The binder covers a surface of strands, loops and a little helix on a DUF4329 domain-containing protein from Dehalococcoides mccartyi. Nonpolar and aromatic side chains line several of the strands, while lysines and arginines are scattered across the rest of the site. The binder is an antibody Fv. Every structure and binding verdict here is a prediction of how well the interface fits, with no experiment behind it.

Target sequence: MEREIGVLICKSHQGRLSAGPPAHGDRDSVKVPVKCPAGTDPVALWHTHPSGSLRLSSTDVQTGKDHQIPYICVSNGKKGSTRCYKIKRD

Starting Fv: VH: EVKLQESGGGLVQPGGSMKLSCVASGFTFSDNGMSWVRQSPEKGLEWVAEIDTEEMDYATHYAESVKGKFIISRDDSKSRLYLQMNSLRAEDTGIYYCVLETTDEDGKTYWGQGTSVTVSS VL: DIQLTQSPAFMAASPGEKVTITCSVSSSLGLLYLHWYQQKSETSPKPWIYGNSNLESGVPVRFSGSGSGTSYSLTISSMEAEDAATYYCQQYFLPQWTFGGGTKLEIK

Folding the sequences together gives this model.
Amino acid sequence: MEREIGVLICKSHQGRLSAGPPAHGDRDSVKVPVKCPAGTDPVALWHTHPSGSLRLSSTDVQTGKDHQIPYICVSNGKKGSTRCYKIKRD
Amino acid sequence: EVKLQESGGGLVQPGGSMKLSCVASGFTFSDNGMSWVRQSPEKGLEWVAEIDTEEMDYATHYAESVKGKFIISRDDSKSRLYLQMNSLRAEDTGIYYCVLETTDEDGKTYWGQGTSVTVSS
Amino acid sequence: DIQLTQSPAFMAASPGEKVTITCSVSSSLGLLYLHWYQQKSETSPKPWIYGNSNLESGVPVRFSGSGSGTSYSLTISSMEAEDAATYYCQQYFLPQWTFGGGTKLEIK
Repeated sequence: MEREIGVLICKSHQGRLSAGPPAHGDRDSVKVPVKCPAGTDPVALWHTHPSGSLRLSSTDVQTGKDHQIPYICVSNGKKGSTRCYKIKRD
Repeated sequence: EVKLQESGGGLVQPGGSMKLSCVASGFTFSDNGMSWVRQSPEKGLEWVAEIDTEEMDYATHYAESVKGKFIISRDDSKSRLYLQMNSLRAEDTGIYYCVLETTDEDGKTYWGQGTSVTVSS
Repeated sequence: DIQLTQSPAFMAASPGEKVTITCSVSSSLGLLYLHWYQQKSETSPKPWIYGNSNLESGVPVRFSGSGSGTSYSLTISSMEAEDAATYYCQQYFLPQWTFGGGTKLEIK
């Protein structure tokens, strides 16, 4: 499967991390609902790049800004490598 | 062939400063973020800092243990990574490695041979 | 905060023995992968197993990696003298690399 998969990572006020259900997109994008369970806040939007690249796209950056998500993380599903980027808020 | 070579380590007194350097070759240095990882008998392997590419505004991140003391930097024109270490203490003693994880589809991790830093009175 | 706890910290094994080293992760996140490094005296760590279970090039097939969620292991099906080393697990999460404390494995 060469489609992007995305997951929202949430954090409780006690610091516990959790992951929401995976969302499946197309080859170049995925739309992940940005809604964390009550008592938690979004920390990271995490998705795969079917190309294998860990580089962040301009679309990824804009999504993080639009939803005030502190980090965008990208995974290479072939090798299991992951990189997270801190998103600056303006 | 990716090659990473650290230098600049040695003996330093507590409270002193030292600057480490890493010379990189065999890949496009400016396209890749770079990191420092250190190792000591007491703490094992410990990530120290990372610096991203110009595209990401050279964003830096530091381990809490070194924040405010160490400054990571890079010179893309010379393919060099640096670590300025200030206010050194005994717990900063260890071997310091220059590390690359490539962001292309091959996704490989490369380590230098390390440079030894000893903080002792 | 992700914390990795390796067990045991030290062990010794006779040639031919099965060895299992474990790494526990404090939180399970769906897209995280666990990596293993082998380090011998006076050398830098070598990537050994990546993405939970994939052997790096040149790693003998007697090594395997397994696990998911919060529990992972490195297994040597039959110990050989050259396998004596320190093994580290590692995971990346926001923005840092986190390492286990290491497992020193010696030959009896």

Numbering runs sequentially along each chain and follows no antibody scheme. Binder residues carry the label VH or VL, and unlabelled residues belong to the target. Each candidate is made from the working design, the best one so far, and compared with it.

As long as VL L31K is included, the binder is predicted to underperform the working design, so leucine stays. VL Leu31, in CDR-L1, rests against Val7 and Trp46 on the target's strands. With lysine, the model cannot place the binder reliably. A charge is probably unwelcome against these nonpolar side chains, though there is no trustworthy structure to confirm it.

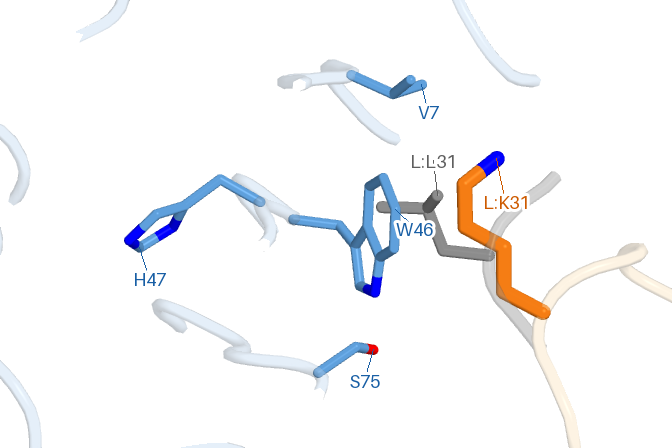
VL L31K near Val7 and Trp46, with the old side chain gray, the new one orange and target residues blue. Each close-up shows one of several predicted models, with close polar atoms joined by dashes; the discussion ignores those that don't recur across predictions.

Against the working design, VH D52Y is predicted to make a poorer binder and is dropped. VH Asp52, in CDR-H2, forms a salt bridge with Arg83. Tyrosine removes the negative charge and adds a bulky ring, and again no dependable binding arrangement emerges. The ion pair likely matters, although crowding could also contribute.

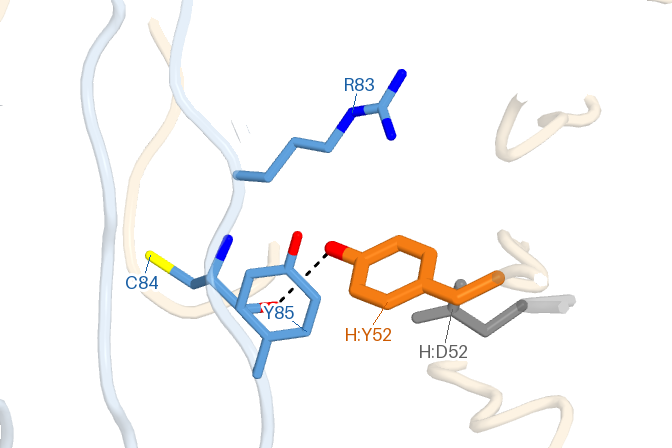
VH D52Y beside Arg83, Cys84 and Tyr85.

What VH G107V does is boost predicted binding, and it enters the working design. VH Gly107, in CDR-H3, only grazes Ser81. Valine lies against Leu54 and makes a backbone hydrogen bond to Lys79, while VH Asp106 loses its own bond to that residue. VH Thr103 and VH Glu105 gain contacts with Ser53, and VL His35 bonds to the Gly80 backbone. The gain plausibly combines new nonpolar contact with a better-seated loop.

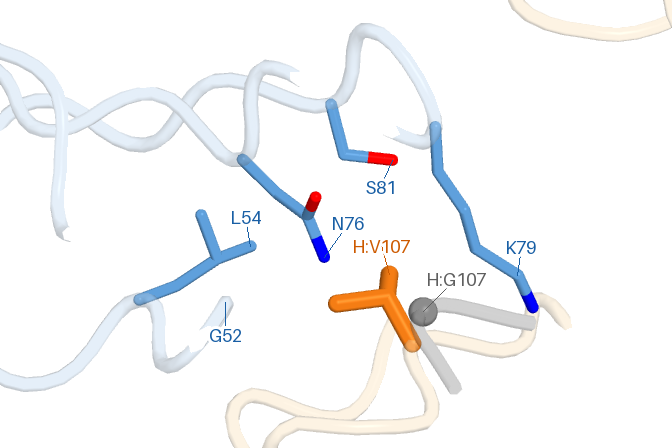
VH G107V with Leu54, Lys79 and Ser81.

VL L94M is likely a wash for predicted binding, and leucine is retained. In CDR-L3, both VL Leu94 and the methionine sit against Tyr71 and Cys84, as suits two nonpolar side chains of similar volume. VL Leu32 and VL Phe93 lose touch with Trp46, and the VL His35 hydrogen bond disappears, without apparent net cost.

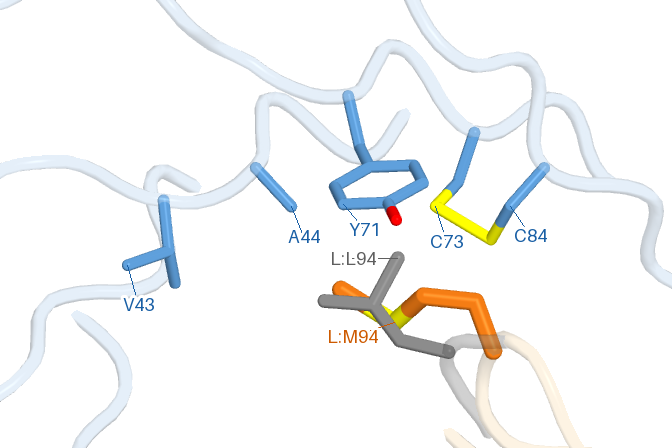
VL L94M with Val43, Tyr71 and Cys84.

The VH D57W form is expected to grip the target more tightly and becomes the working design. VH Asp57, in CDR-H2, pairs with Lys88 in the starting model but by now hardly reaches it. Tryptophan spreads across Lys65, Ile87 and Lys88. Lysines have long hydrocarbon stems, so together with isoleucine they can make a good bed for an aromatic ring. That seems to outweigh a lost backbone hydrogen bond between VL Gly51 and Lys79.

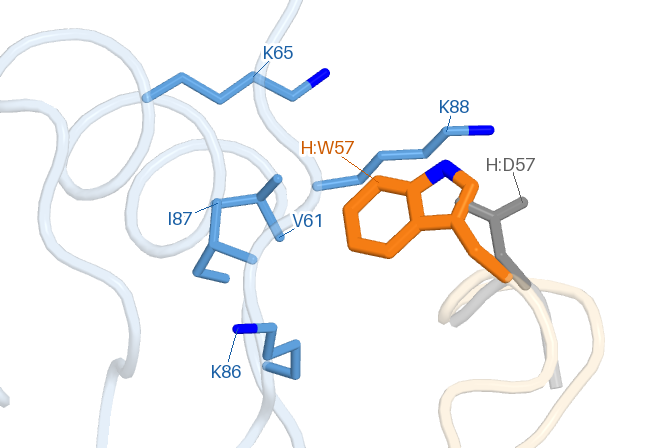
VH D57W among Lys65, Ile87 and Lys88.

When VL Y33E is weighed against the working design, its predicted binding is judged far worse, and it is rejected. VL Tyr33, in CDR-L1, lies on Gly80. Glutamate still touches that residue and adds hydrogen bonds to the backbone of Gly80 and Ser81. Yet VH Trp57 loses Ile87, VH His61 loses Tyr71 and VH Glu105 loses Gly52. These scattered losses suggest that replacing the ring with a charge unsettles the whole interface.

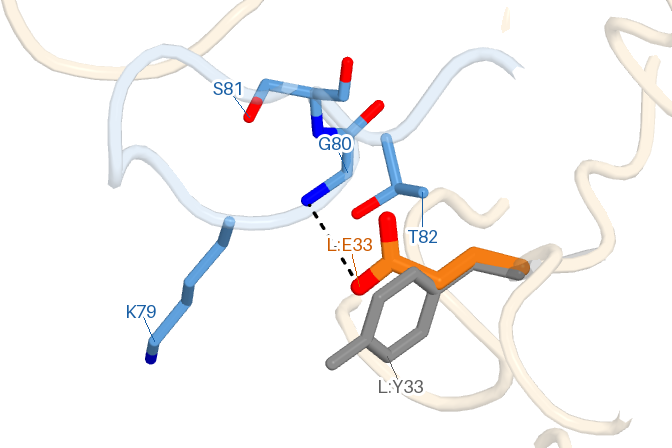
VL Y33E near Gly80 and Ser81, with the old binder superimposed on the new pose.

With VH E105D included, the binder is expected to fall short of the working design, which keeps its glutamate. VH Glu105, in CDR-H3, touches Ser51 and Gly52 and makes a backbone hydrogen bond to Asn76. Aspartate retains only Gly52, and the return of the bond between VL Gly51 and Lys79 does not compensate. Since the charge is unchanged, the shorter reach is the likely cause.

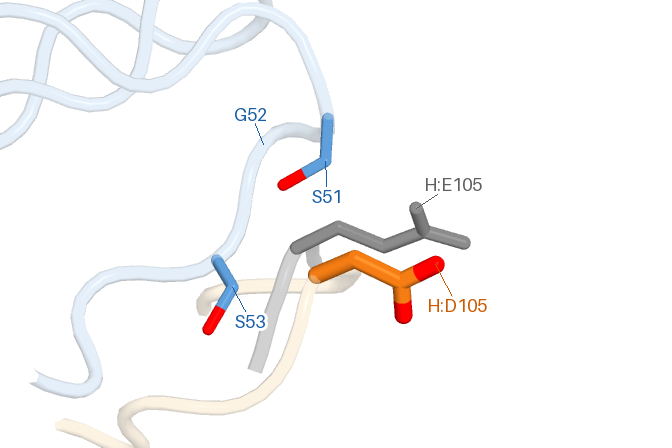
VH E105D along Ser51, Gly52 and Ser53.

Relative to the working design, VH W57E is predicted to leave a weaker binder, so tryptophan stays. Glutamate touches Lys88 and forms a salt bridge with it, but gives up the ring's contacts with Lys65 and Ile87. Both acids tried here trail tryptophan, suggesting that broad coverage is worth more than an ion pair, which water can readily compete for.

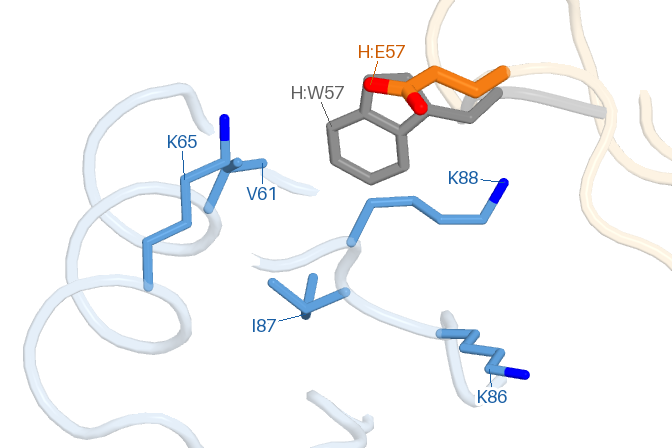
VH W57E among Lys65, Ile87 and Lys88.

The effect of VH T103D is to reduce predicted binding, and it is set aside. VH Thr103, in CDR-H3, bonds through its backbone to Ser53 and Leu54, rests on Leu54 and Arg55, and also hydrogen-bonds to Arg55. Aspartate keeps the Leu54 contacts and forms salt bridges with Arg55 and Arg83, but loses the Ser53 bond. The contacts look favorable and do not readily explain the result. Stripping water from a carboxylate may cost more than the bridges return.

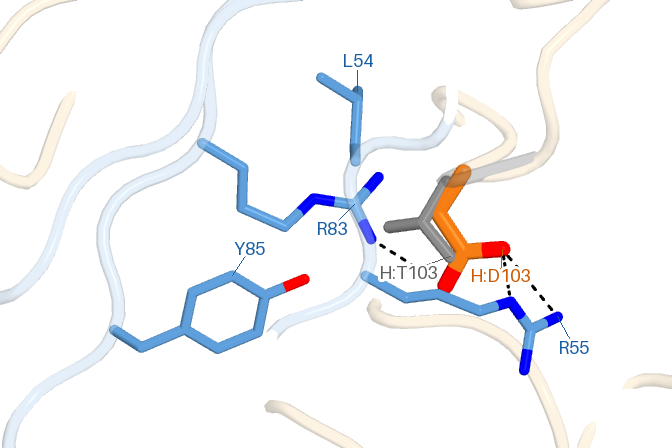
VH T103D with Leu54, Arg55 and Arg83.

VH D104L is likely a setback for modelled binding and is not carried forward. VH Asp104, also in CDR-H3, merely brushes Gly52, Ser53 and Arg55, whereas leucine settles against Arg55. The added contact does not account for the decline. Aspartate may help through longer-range attraction to the arginine, or by supporting the loop's shape.

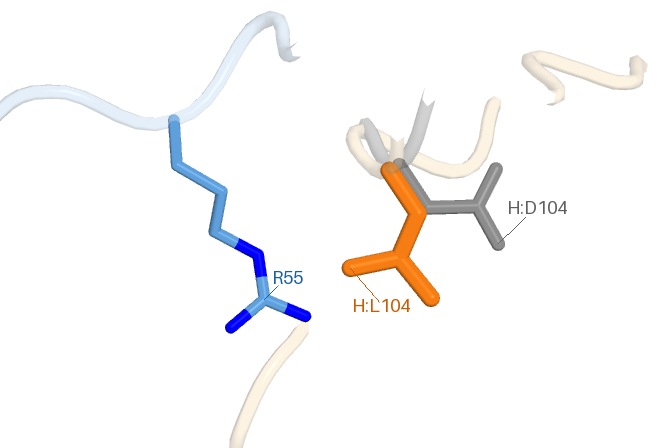
VH D104L beside Arg55.

The VL G51H form is predicted to hold the target far less tightly, and glycine is kept. VL Gly51, in CDR-L2, sits at the edge of contact with Lys79 and Gly80. With histidine, no reliable complex is found. There may be no room for a ring beside this target loop, or CDR-L2 may need a backbone shape that glycine adopts most easily.

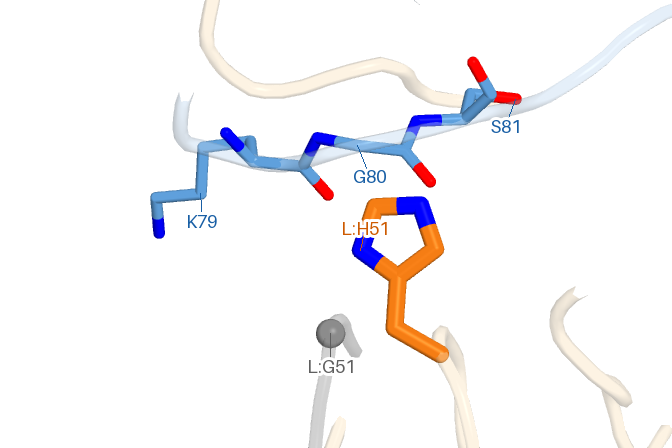
VL G51H near Lys79, Gly80 and Ser81.

Compared with the working design, VL L29W is judged worse in predicted binding and is discarded. VL Leu29, in CDR-L1, currently rests on Ser18. Tryptophan extends over Ile9, Leu17, Ser18 and Ala19, so the contacts alone give no reason for the loss. The large ring may fit only with some strain.

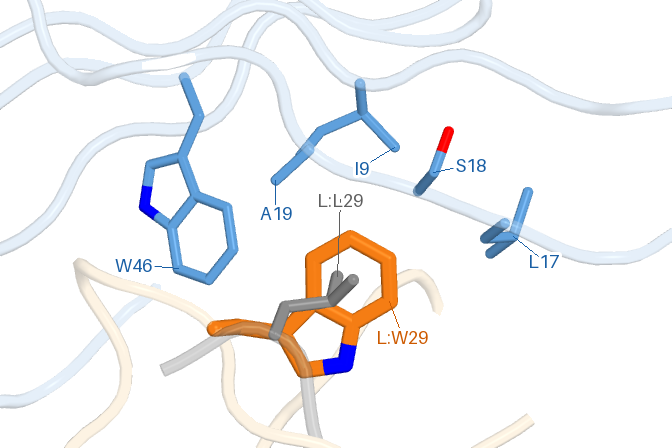
VL L29W with Ile9, Leu17, Ser18 and Ala19.

So long as it carries VL L29Q, the binder is expected to trail the working design, and leucine remains. Glutamine gives up the Ser18 contact and only skims Leu17. VL Leu31 picks up Ile9, while VH His61 loses Tyr71. Taken with the tryptophan result, this suggests that the position suits a nonpolar side chain of moderate size.

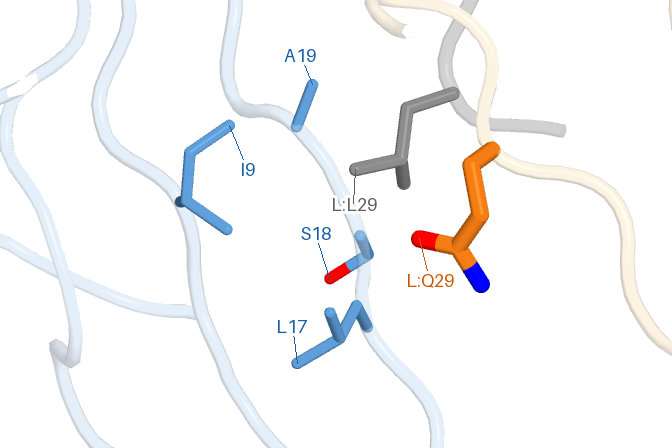
VL L29Q near Leu17 and Ser18.

Against the working design, VL L94T is predicted to give a poorer binder and is not adopted. Threonine scarcely reaches Tyr71 and Cys84, where VL Leu94 makes firm contact. Methionine keeps those contacts and matches leucine, so this spot appears to need more length and nonpolar surface than threonine offers.

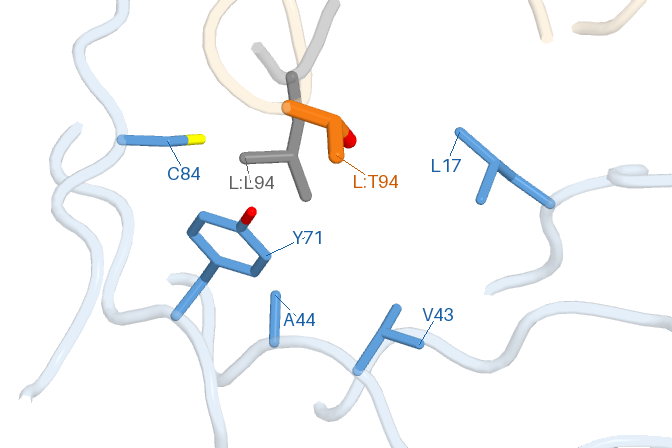
VL L94T with Val43, Tyr71 and Cys84.

What VL Y33F does is leave predicted binding about where it was, so the working design keeps tyrosine. Phenylalanine lies on Gly80 just as VL Tyr33 does. Glycine has no side chain, which lets a flat ring approach the backbone closely. Given the large loss with glutamate, the ring appears to be the important feature, and the hydroxyl dispensable in this background.

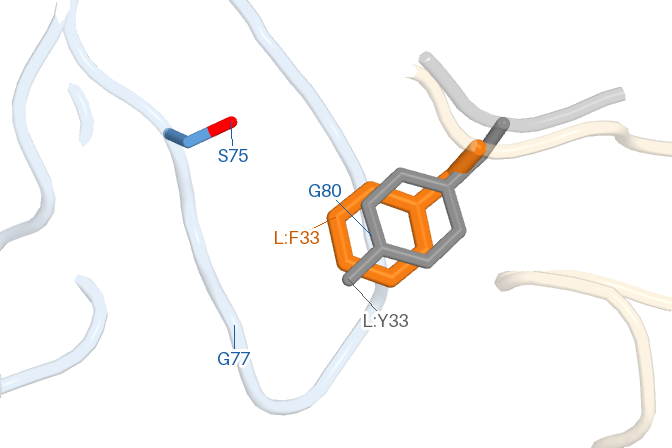
VL Y33F with Ser75, Gly77 and Gly80.

VH M56W is likely a step back in predicted binding, and methionine stays. VH Met56, in CDR-H2, leans on Tyr85, and tryptophan adds Leu56 and Val61. VH Thr103 gains Arg83, and VL Gly51 regains its backbone bond with Lys79. However, the neighboring VH Trp57 loses Ile87, hinting that adjacent tryptophans compete for space.

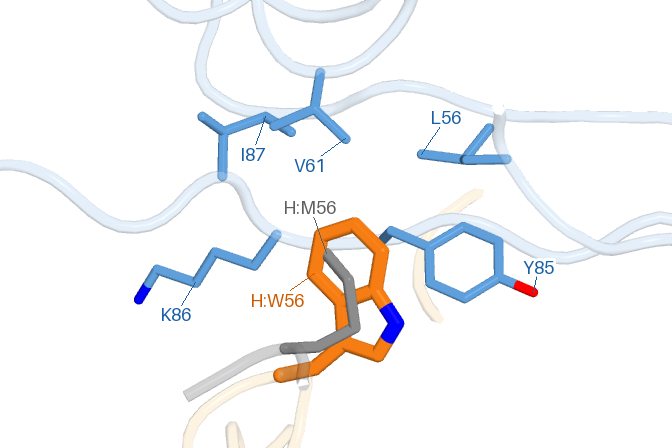
VH M56W with Leu56, Val61, Tyr85 and Ile87.

The VL L32F form is modelled as gripping the target more tightly and joins the working design. VL Leu32, in CDR-L1, has no consistent target contact at this stage, while phenylalanine reaches Ile9, Thr82 and Cys84. VL Leu31 gains Ile9 and a backbone hydrogen bond to Trp46, and VH Asp31 gains a backbone bond to Arg55. VL Tyr92 gives up Thr82 and Arg83, and VL His35 loses its bond to Gly80. The ring probably fills a largely nonpolar space that leucine leaves open.

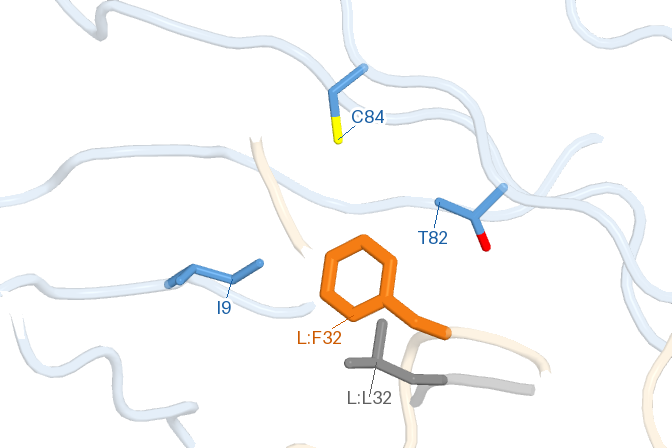
VL L32F with Ile9, Thr82 and Cys84.

The best design overall combines VH D57W/G107V with VL L32F. Its predicted binding is far better than that of the starting Fv, and its interface is modelled with confidence.

Final Fv: VH: EVKLQESGGGLVQPGGSMKLSCVASGFTFSDNGMSWVRQSPEKGLEWVAEIDTEEMWYATHYAESVKGKFIISRDDSKSRLYLQMNSLRAEDTGIYYCVLETTDEDVKTYWGQGTSVTVSS VL: DIQLTQSPAFMAASPGEKVTITCSVSSSLGLFYLHWYQQKSETSPKPWIYGNSNLESGVPVRFSGSGSGTSYSLTISSMEAEDAATYYCQQYFLPQWTFGGGTKLEIK

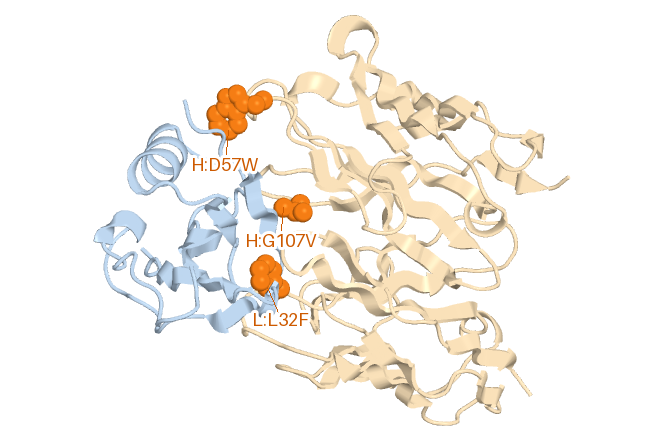
The final complex, with the target pale blue, the binder pale orange and the side chains changed from the start as orange spheres.

On this target, the predictions favor well-fitted nonpolar contact over the strands. That means leucine at VL 31 against Val7, Ile9 and Trp46, phenylalanine at VL 32 against Ile9, Thr82 and Cys84, and leucine at VL 29 beside Leu17 and Ser18. VL 94 accepts leucine or methionine against Tyr71 and Cys84. The loop around Gly80 favors a ring at VL 33 and glycine at VL 51. Phenylalanine matches tyrosine at VL 33 before VL L32F is added, but in the final model tyrosine hydrogen-bonds to Ser75 and the Gly77 backbone, so that equivalence may no longer hold.

In VH, the predictions favor tryptophan at 57 across Val61, Lys65, Ile87 and Lys88, flexible methionine at 56 on Tyr85, and aspartate at 52 paired with Arg83. CDR-H3 does best with threonine at 103, aspartate at 104, glutamate at 105 and valine at 107, keeping its backbone bonded to Ser53 and Leu54.

The models argue against charge at VL 31 or VL 33, polar replacements at VL 29 or VL 94, and large rings at VL 29, VL 51, VH 52 or VH 56. Despite the target's many basic residues, new salt bridges from VH 57 and VH 103 do not pay. Each predicted gain instead comes from giving a residue that makes little contact a larger nonpolar side chain, though VH 104 and VL 51 show that sparse contact alone does not make a position safe to change.